The target was an ester cyclase, with this sequence: MTGSAQTAPSATTTTDAAQARALWAKWNALWNGEIDLSRADEVIADRFTVHGTSLAGRMKTAAIDEIRDRDGLVSWIARTRAALEELHFTDEPGPIVEGDLVAGRYRATAVHRGGTPGATAPIGTPTEHVGMNILRIEDGRFTEYWTVADTLGLLTQLGLITS

The starting design was a minibinder of 91 residues: GKKKKVTIDLMALLAEGNKKKPATVKVELELPEDDKDFEFKDPQQDGDIMKVKFGDDTLVVNFPNADPTEEEVKKAVQESMKGFLEIIPLF

Modelled complex:
């Protein structure tokens, strides 16, 4: 029998779609500061791997590539929120659930209030950028994270680079 | 990726009393280890802003005033590179 060499549904190893959407909502809540970072263990596994992107091939994304556990990701979130005040992520669209993967495109808004070193944008400058996240779920927690964002647009808005 | 310290030479106009004096400023930066050479070229200083080419980009460095001291130049360049390399994690 083709395609059905395995009659048992893969669902025995997969997360229910409703559970995946609930976990995704908590992920957003952590990034949006709506859930305290001390609750990260409700969302993020102890071991955690991130696959970021370089600045359009200009250099490696060294800091994010070094994340190997929950504590590393929690630190990353905290630093991002310190650099960009009022940071808020909205799904546009998402999430999309397929098996143990959850994905979404986001729009992020923030306000520059001096937390980004070297930024020349005036205090109060709003920022806006988009990106995509893909997350893998194992045992009710996220274990792996692929991400890409319009970082050059954001750096331009903060006045760190110019065309 | 690991980081390493690199010292660059950057031409800047520095305050010295009532005069502006061109000088080569040595700036220590923390750059990622990478197979690409990182070069800083063609610094253009206008008022409290320096634009300098860094690879394919033009880095914008803001000084606290139009006649910076050597230490103000070093710090401003270091802060701009910090923002460029590390402050916005790629998502």
């Amino acid at each position: 029998m083709t395609g059905s060499a395995q009659t048992a549904p893969s669902a025995t190893t997969t997360t229910d779609a409703a559970q995946a959407r609930a976990l995704w909502a908590k992920w957003n809540a952590l990034w949006n500061g709506e859930i305290d970072l001390s609750r990260a263990d409700e969302v993020i596994a102890d071991r955690f791997t991130v696959h970021g992107t370089s600045l359009a091939g200009r250099m490696k994304t060294a800091a994010i590539d070094e994340i190997r556990d929950r504590d590393g990701l929690v630190s990353w979130i905290a630093r991002t929120r310190a650099a960009l005040e009022e940071l808020h992520f909205t799904d546009e669209p998402g999430p999309i659930v397929e098996g143990d993967l959850v994905a979404g495109r986001y729009r992020a808004t923030a306000v520059h209030r001096g937390g980004t070193p070297g930024a020349t944008a005036p205090i109060g400058t709003p920022t806006e950028h988009v990106g995509m996240n893909i997350l893998r779920i194992e045992d009710g927690r996220f274990t792996e994270y692929w991400t890409v964002a319009d970082t050059l647009g954001l750096l331009t808005q903060l006045g760190l680079i110019t065309s | 990726g690991k980081k390493k310290k690199v010292t660059i030479d950057l031409m800047a106009l520095l305050a010295e009393g009532n005069k502006k004096k061109p000088a080569t400023v040595k700036v220590e930066l923390e750059l990622p280890e990478d197979d690409k050479d990182f070069e800083f070229k063609d610094p253009q200083q206008d008022g409290d802003i320096m634009k300098v080419k860094f690879g394919d980009d033009t880095l914008v460095v803001n000084f606290p005033n139009a006649d910076p001291t050597e230490e103000e130049v070093k710090k401003a360049v270091q802060e701009s590179m910090k923002g460029f390399l590390e402050i916005i994690p790629l998502f």

All structures and binding effects described here were computed rather than measured, and only experiments could confirm them.

## Step 1: Asp57→Leu

In terms of predicted binding, Asp57→Leu was an improvement over the starting design. On the binder's fifth strand, Asp57 had formed a salt bridge with target Arg58. Leucine lay against target Leu152 instead, while the binder's neighbouring Asp56 took up the salt bridge. The mutation may therefore have added a hydrophobic contact without sacrificing the charge pair. This variant became the running best.

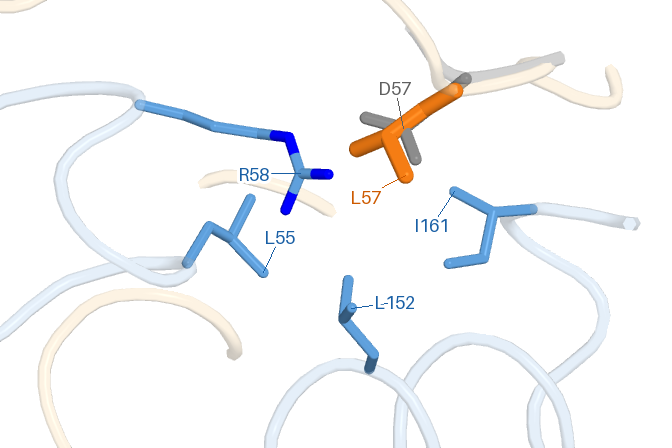
Asp57→Leu, with the old side chain in gray, the new one in orange, and target Leu55, Arg58, Leu152 and Ile161 in blue. Each close-up shows one of several predicted models, with close polar atoms joined by dashes; the description keeps to bonds found in a majority of the models.

## Step 2: Val60→Tyr

Against the target, the Val60→Tyr form was predicted to perform far worse than the running best. Val60, also on the fifth strand, had made a backbone hydrogen bond with target Leu160 and nestled against target Leu160, Ile161 and Thr162. The tyrosine variant could not be placed reliably, so its contacts were unknown. Plausibly, the large ring did not fit where the two backbones ran so close. Valine stayed.

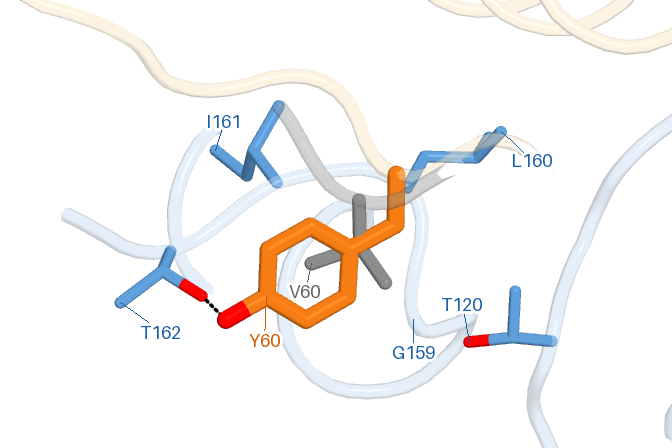
Val60→Tyr, shown with target Thr120, Leu160, Ile161 and Thr162.

## Step 3: Leu90→Arg

With Leu90→Arg installed, the design was expected to bind about as well as the running best. At the end of the binder's helix, Leu90 had touched target Val50, Ile64 and Thr147, whereas arginine reached target Trp31, Trp76 and Thr80. Arginine's long chain and flat charged group can lie against aromatic rings, so the new contacts may have offset the lost ones. The mutation was not kept.

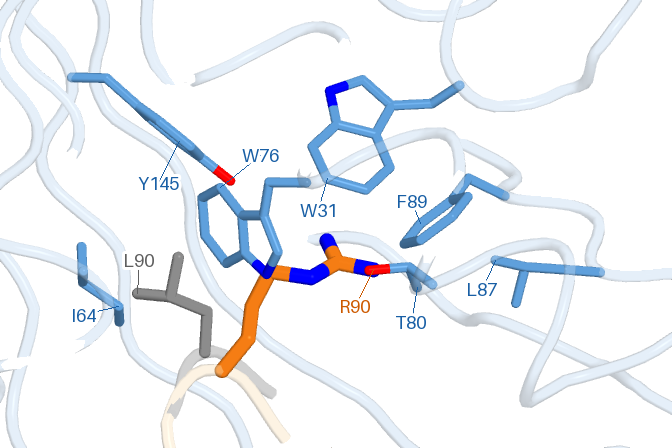
Leu90→Arg among target residues including Trp31, Ile64, Trp76 and Thr80.

## Step 4: Gly83→Trp

As modelled, Gly83→Trp was a large loss for binding. The helix residue Gly83 had only grazed target Thr116, Pro117 and Leu160. Tryptophan rested on target Pro117, but binder Lys51, Lys82 and Ile87 lost their respective contacts with target Thr162, Pro117 and Leu84. Having no side chain, glycine probably allowed a close approach that tryptophan obstructed, so a residue with little contact can still matter. Glycine was retained.

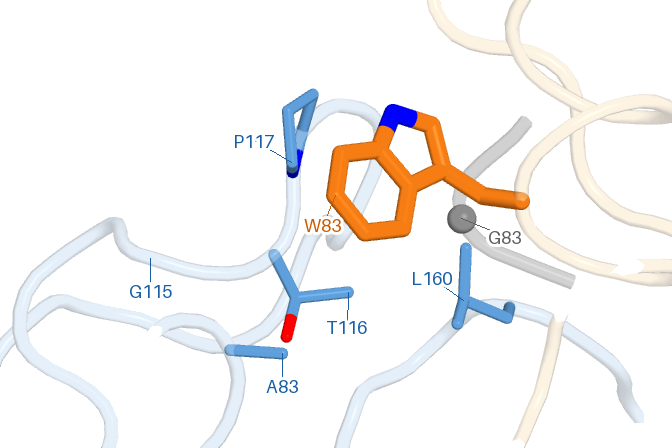
Gly83→Trp beside target Ala83, Gly115, Thr116, Pro117 and Leu160.

## Step 5: Asn62→Lys

For this binder, Asn62→Lys helped predicted binding. The position lay on the fifth strand, where asparagine and lysine alike merely brushed target Thr120, so the contacts did not explain the gain. Lysine adds a positive charge and generally suits a strand better than asparagine, though any role for either here was conjecture. Lys62 joined Leu57 in the running best.

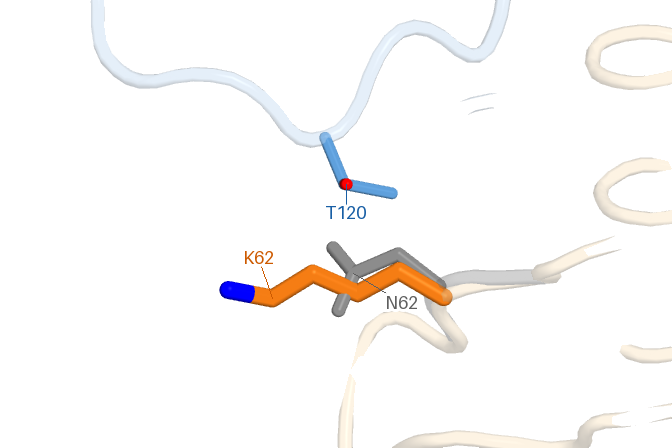
Asn62→Lys next to target Thr120.

## Step 6: Gly1→Glu + Phe91→Trp

In terms of computed binding, Gly1→Glu + Phe91→Trp was neither a gain nor a loss relative to the running best. At the binder's N-terminus, glycine had made no lasting contact, and glutamate only skimmed target Asp65. At the C-terminus, Phe91 had sat among target Phe89, Tyr106, His129 and Ala149, while tryptophan settled against target Gly52, Ile64 and Trp76. Binder Asp56 also lost its salt bridge to target Arg58. The larger ring seemed to find an alternative resting place, but neither mutation was carried forward.

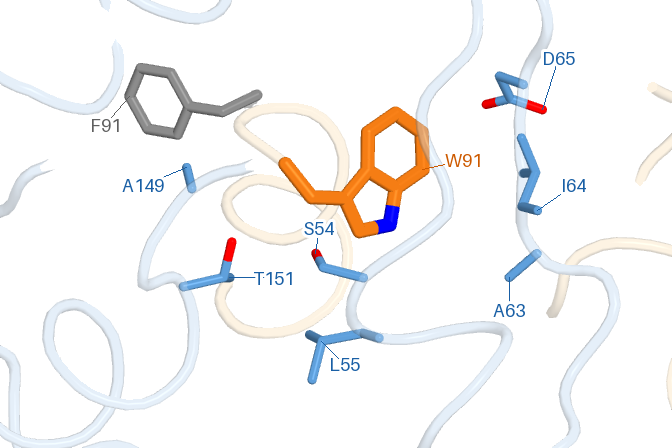
Phe91→Trp with nearby target residues including Ile64, Asp65, Ala149 and Thr151.

## Step 7: Ile87→Leu + Ile88→Asn

The Ile87→Leu + Ile88→Asn form performed on a par with the running best in the predictions. Both mutations lay in the helix. Leu87 kept the contacts with target Leu84, Thr116 and Leu155 but not those with Leu154 and Leu158. Ile88 had touched target Leu55, Thr61 and Leu155, whereas the polar asparagine met target Thr151. Other contacts shifted too, and a new backbone hydrogen bond between binder Leu90 and target Ala63 may have helped balance the reduced hydrophobic packing. Both isoleucines stayed.

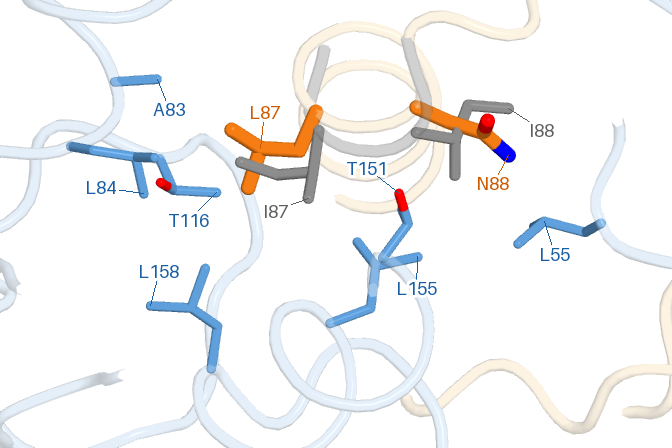
Ile87→Leu + Ile88→Asn amid target Leu55, Leu84, Thr116, Thr151, Leu155 and Leu158.

## Step 8: Asp35→Phe + Pro89→Glu

With Asp35→Phe + Pro89→Glu installed, the design was predicted to be a superior binder. The loop residue Asp35 had lacked a stable partner, but phenylalanine lay against target Met59, whose flexible, sulfur-containing side chain suits aromatic rings. In the helix, Glu89 kept proline's contact with target Ala63 but not its backbone hydrogen bond to target Trp76. Among other shifts, binder Leu90 reached target Arg79 and binder Phe38 left target Met59.

The new aromatic contact was a plausible contributor, but neither mutation was tested alone, so the credit belonged to the pair. Both entered the running best.

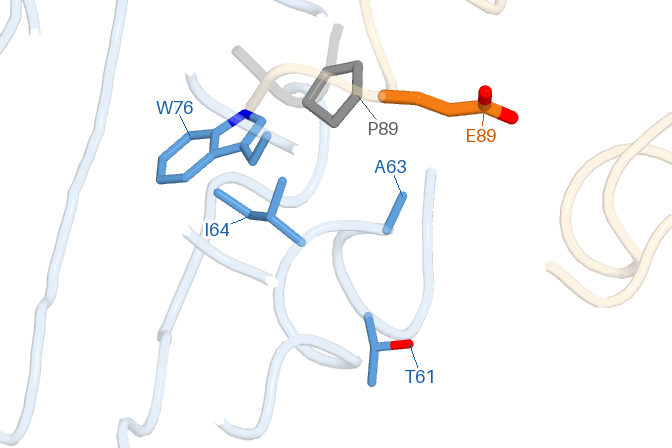
Pro89→Glu alongside target Thr61, Ala63, Ile64 and Trp76.

## Step 9: Phe35→Asn + Leu90→Ile

By the computed estimate, Phe35→Asn + Leu90→Ile was a loss for binding. Asn35 still touched target Met59 and hydrogen-bonded to the backbone of target Lys60, but binder Asp34 lost those same interactions. Ile90 kept leucine's contact with target Thr80 while giving up target Arg79 and the backbone hydrogen bond to target Trp76. Binder Phe91 also lost its backbone bond to target Thr53. Either removing the ring or placing a β-branched residue in the helix could have been responsible, and the pair was dropped.

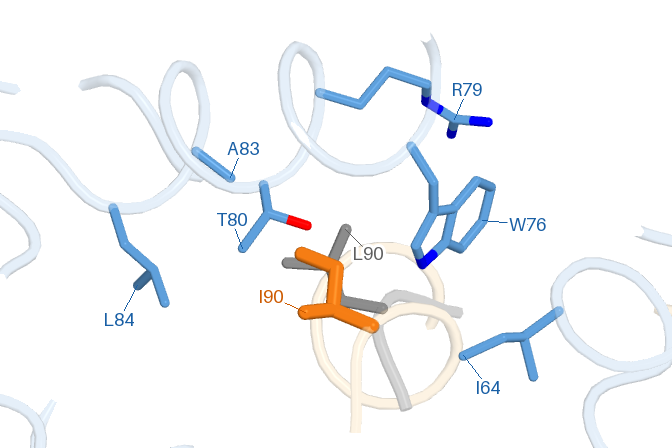
Leu90→Ile near target residues including Trp76, Arg79, Thr80 and Leu84.

## Step 10: Ile87→Tyr + Phe91→Tyr

For this binder, Ile87→Tyr + Phe91→Tyr severely hindered predicted binding. Tyr87 preserved isoleucine's contacts, added target Leu84 and hydrogen-bonded to target Thr116. Tyr91, however, kept only target Ala149, losing target Thr53, His129, Thr151 and Leu154 along with the backbone bond to Thr53. Extra bulk and hydroxyl groups may have been hard to accommodate on this largely nonpolar surface, although the two effects could not be separated. A new hydrogen bond was no guarantee of a gain, and neither tyrosine was kept.

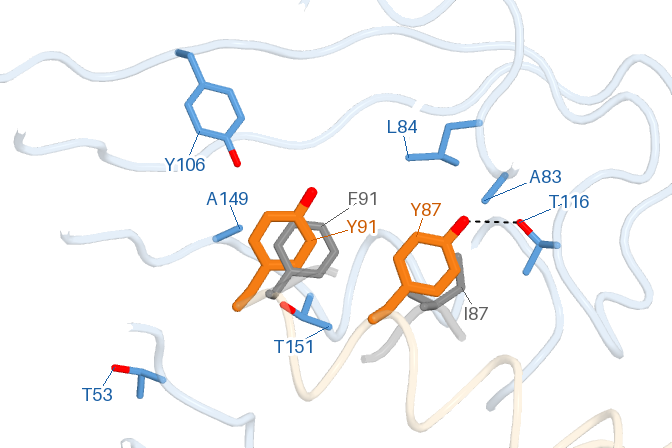
Ile87→Tyr + Phe91→Tyr with target Thr53, Leu84, Tyr106, Thr116, Ala149 and Thr151.

## Step 11: Lys82→Glu

In terms of modelled binding, Lys82→Glu was neither an advance nor a setback. Both side chains leaned from the helix onto target Pro117. Binder Glu86 moved from target Pro117 to Ala83, and binder Glu89 gained a salt bridge with target Arg79. Tolerance of the charge reversal suggested that the proline contact relied on the side chain's hydrocarbon stem more than its tip. Lys82 remained.

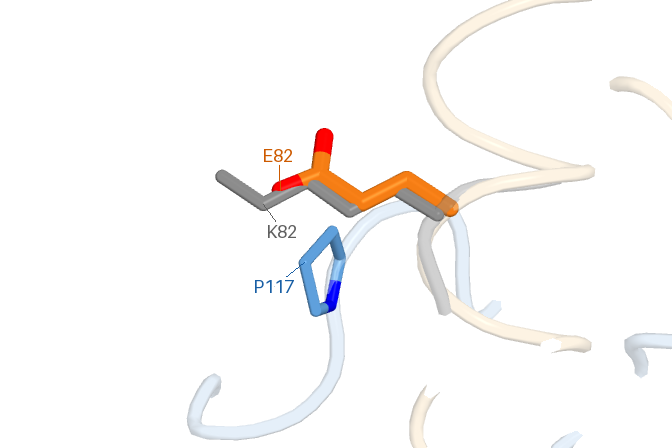
Lys82→Glu beside target Pro117.

## Step 12: Glu79→Lys + Glu86→Met

Against the target, the Glu79→Lys + Glu86→Met form was computed to perform about level with the running best. On the helix, Lys79 made fuller contact with target Pro117 and Gly118, which glutamate had scarcely reached. Met86 retained the contact with target Pro117 and added target Ala83. These extra contacts brought no evident benefit, perhaps because they were peripheral, and both glutamates stayed.

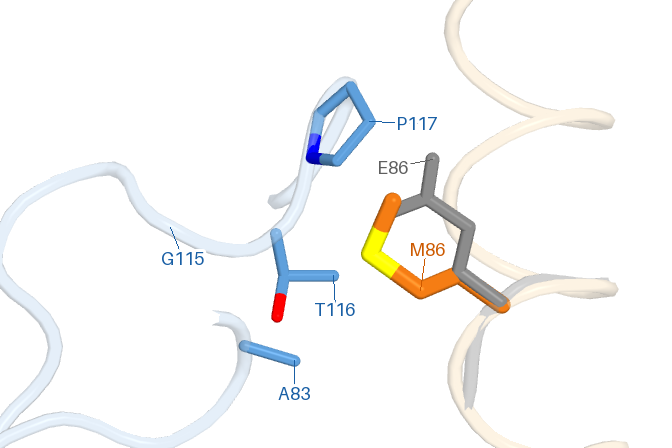
Glu86→Met near target Ala83, Gly115, Thr116 and Pro117.

## Step 13: Phe84→Ile

With Phe84→Ile installed, the design was predicted to be a roughly equivalent binder. Phe84 had extended from the helix to target Leu155 and Ile161, and isoleucine met target Leu155 and Leu160, with a few contacts shifting elsewhere. This aliphatic patch apparently accepted another substantial hydrophobic side chain without requiring an aromatic ring. The running best kept phenylalanine.

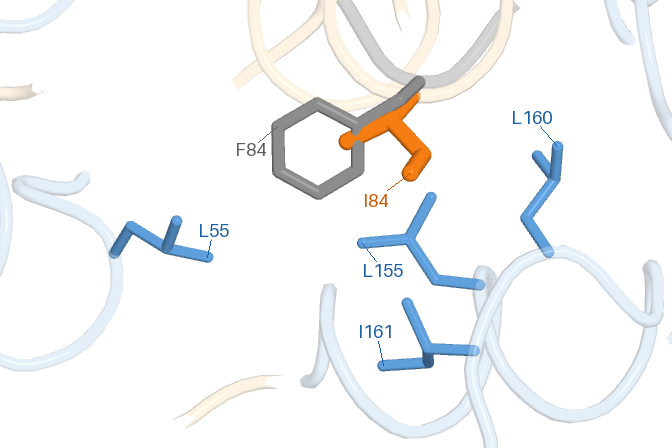
Phe84→Ile among target Leu55, Leu155, Leu160 and Ile161.

## Step 14: Asp56→Tyr + Gly83→Phe

As predicted, the effect of Asp56→Tyr + Gly83→Phe was a loss for binding. The loop residue Asp56 had formed a salt bridge with target Arg58, whereas tyrosine made only glancing contact with target Leu55 and Ala56. Phe83 pressed against target Thr116, Ala119 and Leu160, but binder Lys82 and Glu86 came away from target Pro117. This echoed the apparent crowding by Trp83. The mutation at binder position 56 could also have contributed, even though binder Asp37 picked up a salt bridge with target Arg58. Both mutations were discarded.

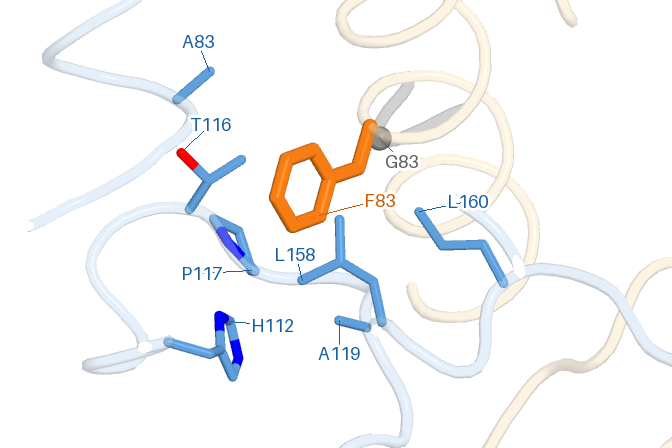
Gly83→Phe with target residues including Thr116, Pro117, Ala119 and Leu160.

## Step 15: Leu90→Met + Phe91→Arg

For this binder, Leu90→Met + Phe91→Arg was computed to be essentially binding-neutral. Met90 stayed on target Thr80 and added Leu84, but lacked leucine's links to target Trp76 and Arg79. Arg91 exchanged phenylalanine's partners for target Trp31, Trp76, Phe89 and Tyr106, with hydrogen bonds to target His129 and Tyr145. Aromatic surroundings can stabilise arginine's charge, which may have compensated for the contacts given up. The pair was not adopted.

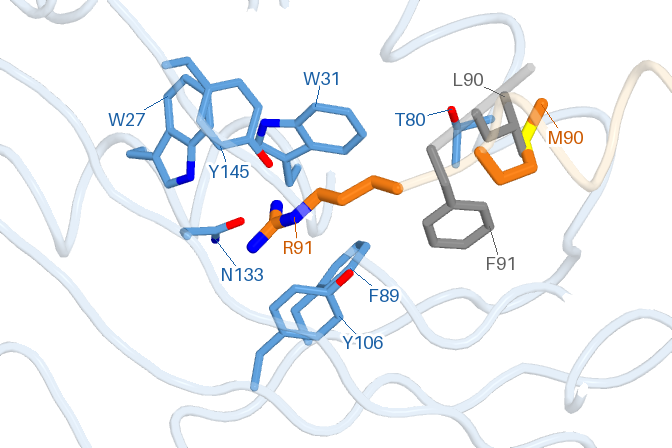
Leu90→Met + Phe91→Arg, with the old binder laid onto the new pose, among target Trp31, Thr80, Phe89, Tyr106 and Tyr145.

## Step 16: Phe84→Asp

In terms of predicted binding, Phe84→Asp was a long way back from the running best. Aspartate still touched target Leu155 but no longer reached Ile161. Binder Asp34 and Lys51 lost contact with target Met59 and Thr162 respectively, and the salt bridge from binder Asp56 to target Arg58 disappeared. Since isoleucine had been tolerated here, the likely problem was a short, charged side chain in a hydrophobic patch, where it would shed water without finding a partner. Phe84 stayed.

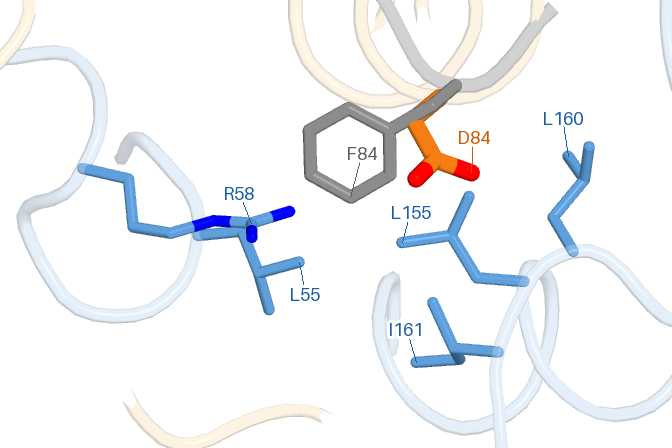
Phe84→Asp with target Leu55, Arg58, Leu155, Leu160 and Ile161.

## The overall best design

The best design came from step 8 and carried Asp35→Phe + Asp57→Leu + Asn62→Lys + Pro89→Glu. It was predicted to bind far better than the starting design, and its interface was modelled with confidence.

Its sequence was: GKKKKVTIDLMALLAEGNKKKPATVKVELELPEDFKDFEFKDPQQDGDIMKVKFGDLTLVVKFPNADPTEEEVKKAVQESMKGFLEIIELF

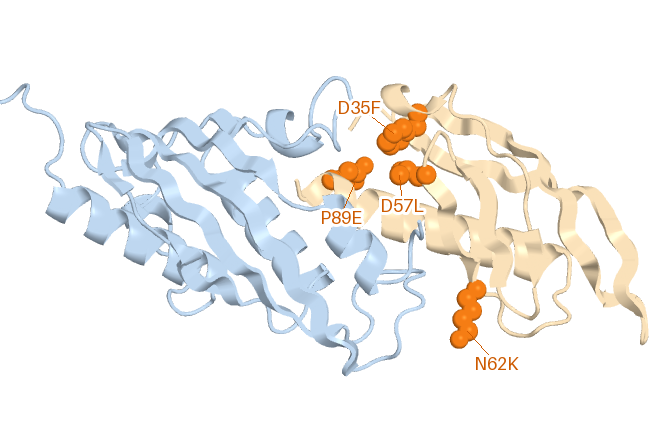
The whole final complex, with the target in pale blue, the binder in pale orange, and the side chains that differ from the start as orange spheres.

## What the predictions favored

The predictions favored a binder whose fifth strand paired with the target's C-terminal stretch, through backbone hydrogen bonds from binder Thr58 and Val60 to target Thr162 and Leu160. On that strand, compact valine was strongly preferred to tyrosine at position 60, leucine to aspartate more modestly at 57, and lysine to asparagine at 62. In the binder's loops, Asp56 paired with target Arg58, and Phe35, favored jointly with Glu89, lay on target Met59.

On the binder's helix, the predictions favored glycine at 83 and a hydrophobic residue, phenylalanine or isoleucine, at 84. Binder Ile87 and Ile88 met a leucine-rich target surface, though leucine and asparagine together were tolerated there. Binder positions 79, 82 and 86 accepted changes of charge, while Leu90 and Phe91 could give way to some large side chains that found other partners.

The changes to avoid in the binder were bulky rings at 60 and 83, aspartate at 84, tyrosines at 87 and 91 together, and Asn35 combined with Ile90.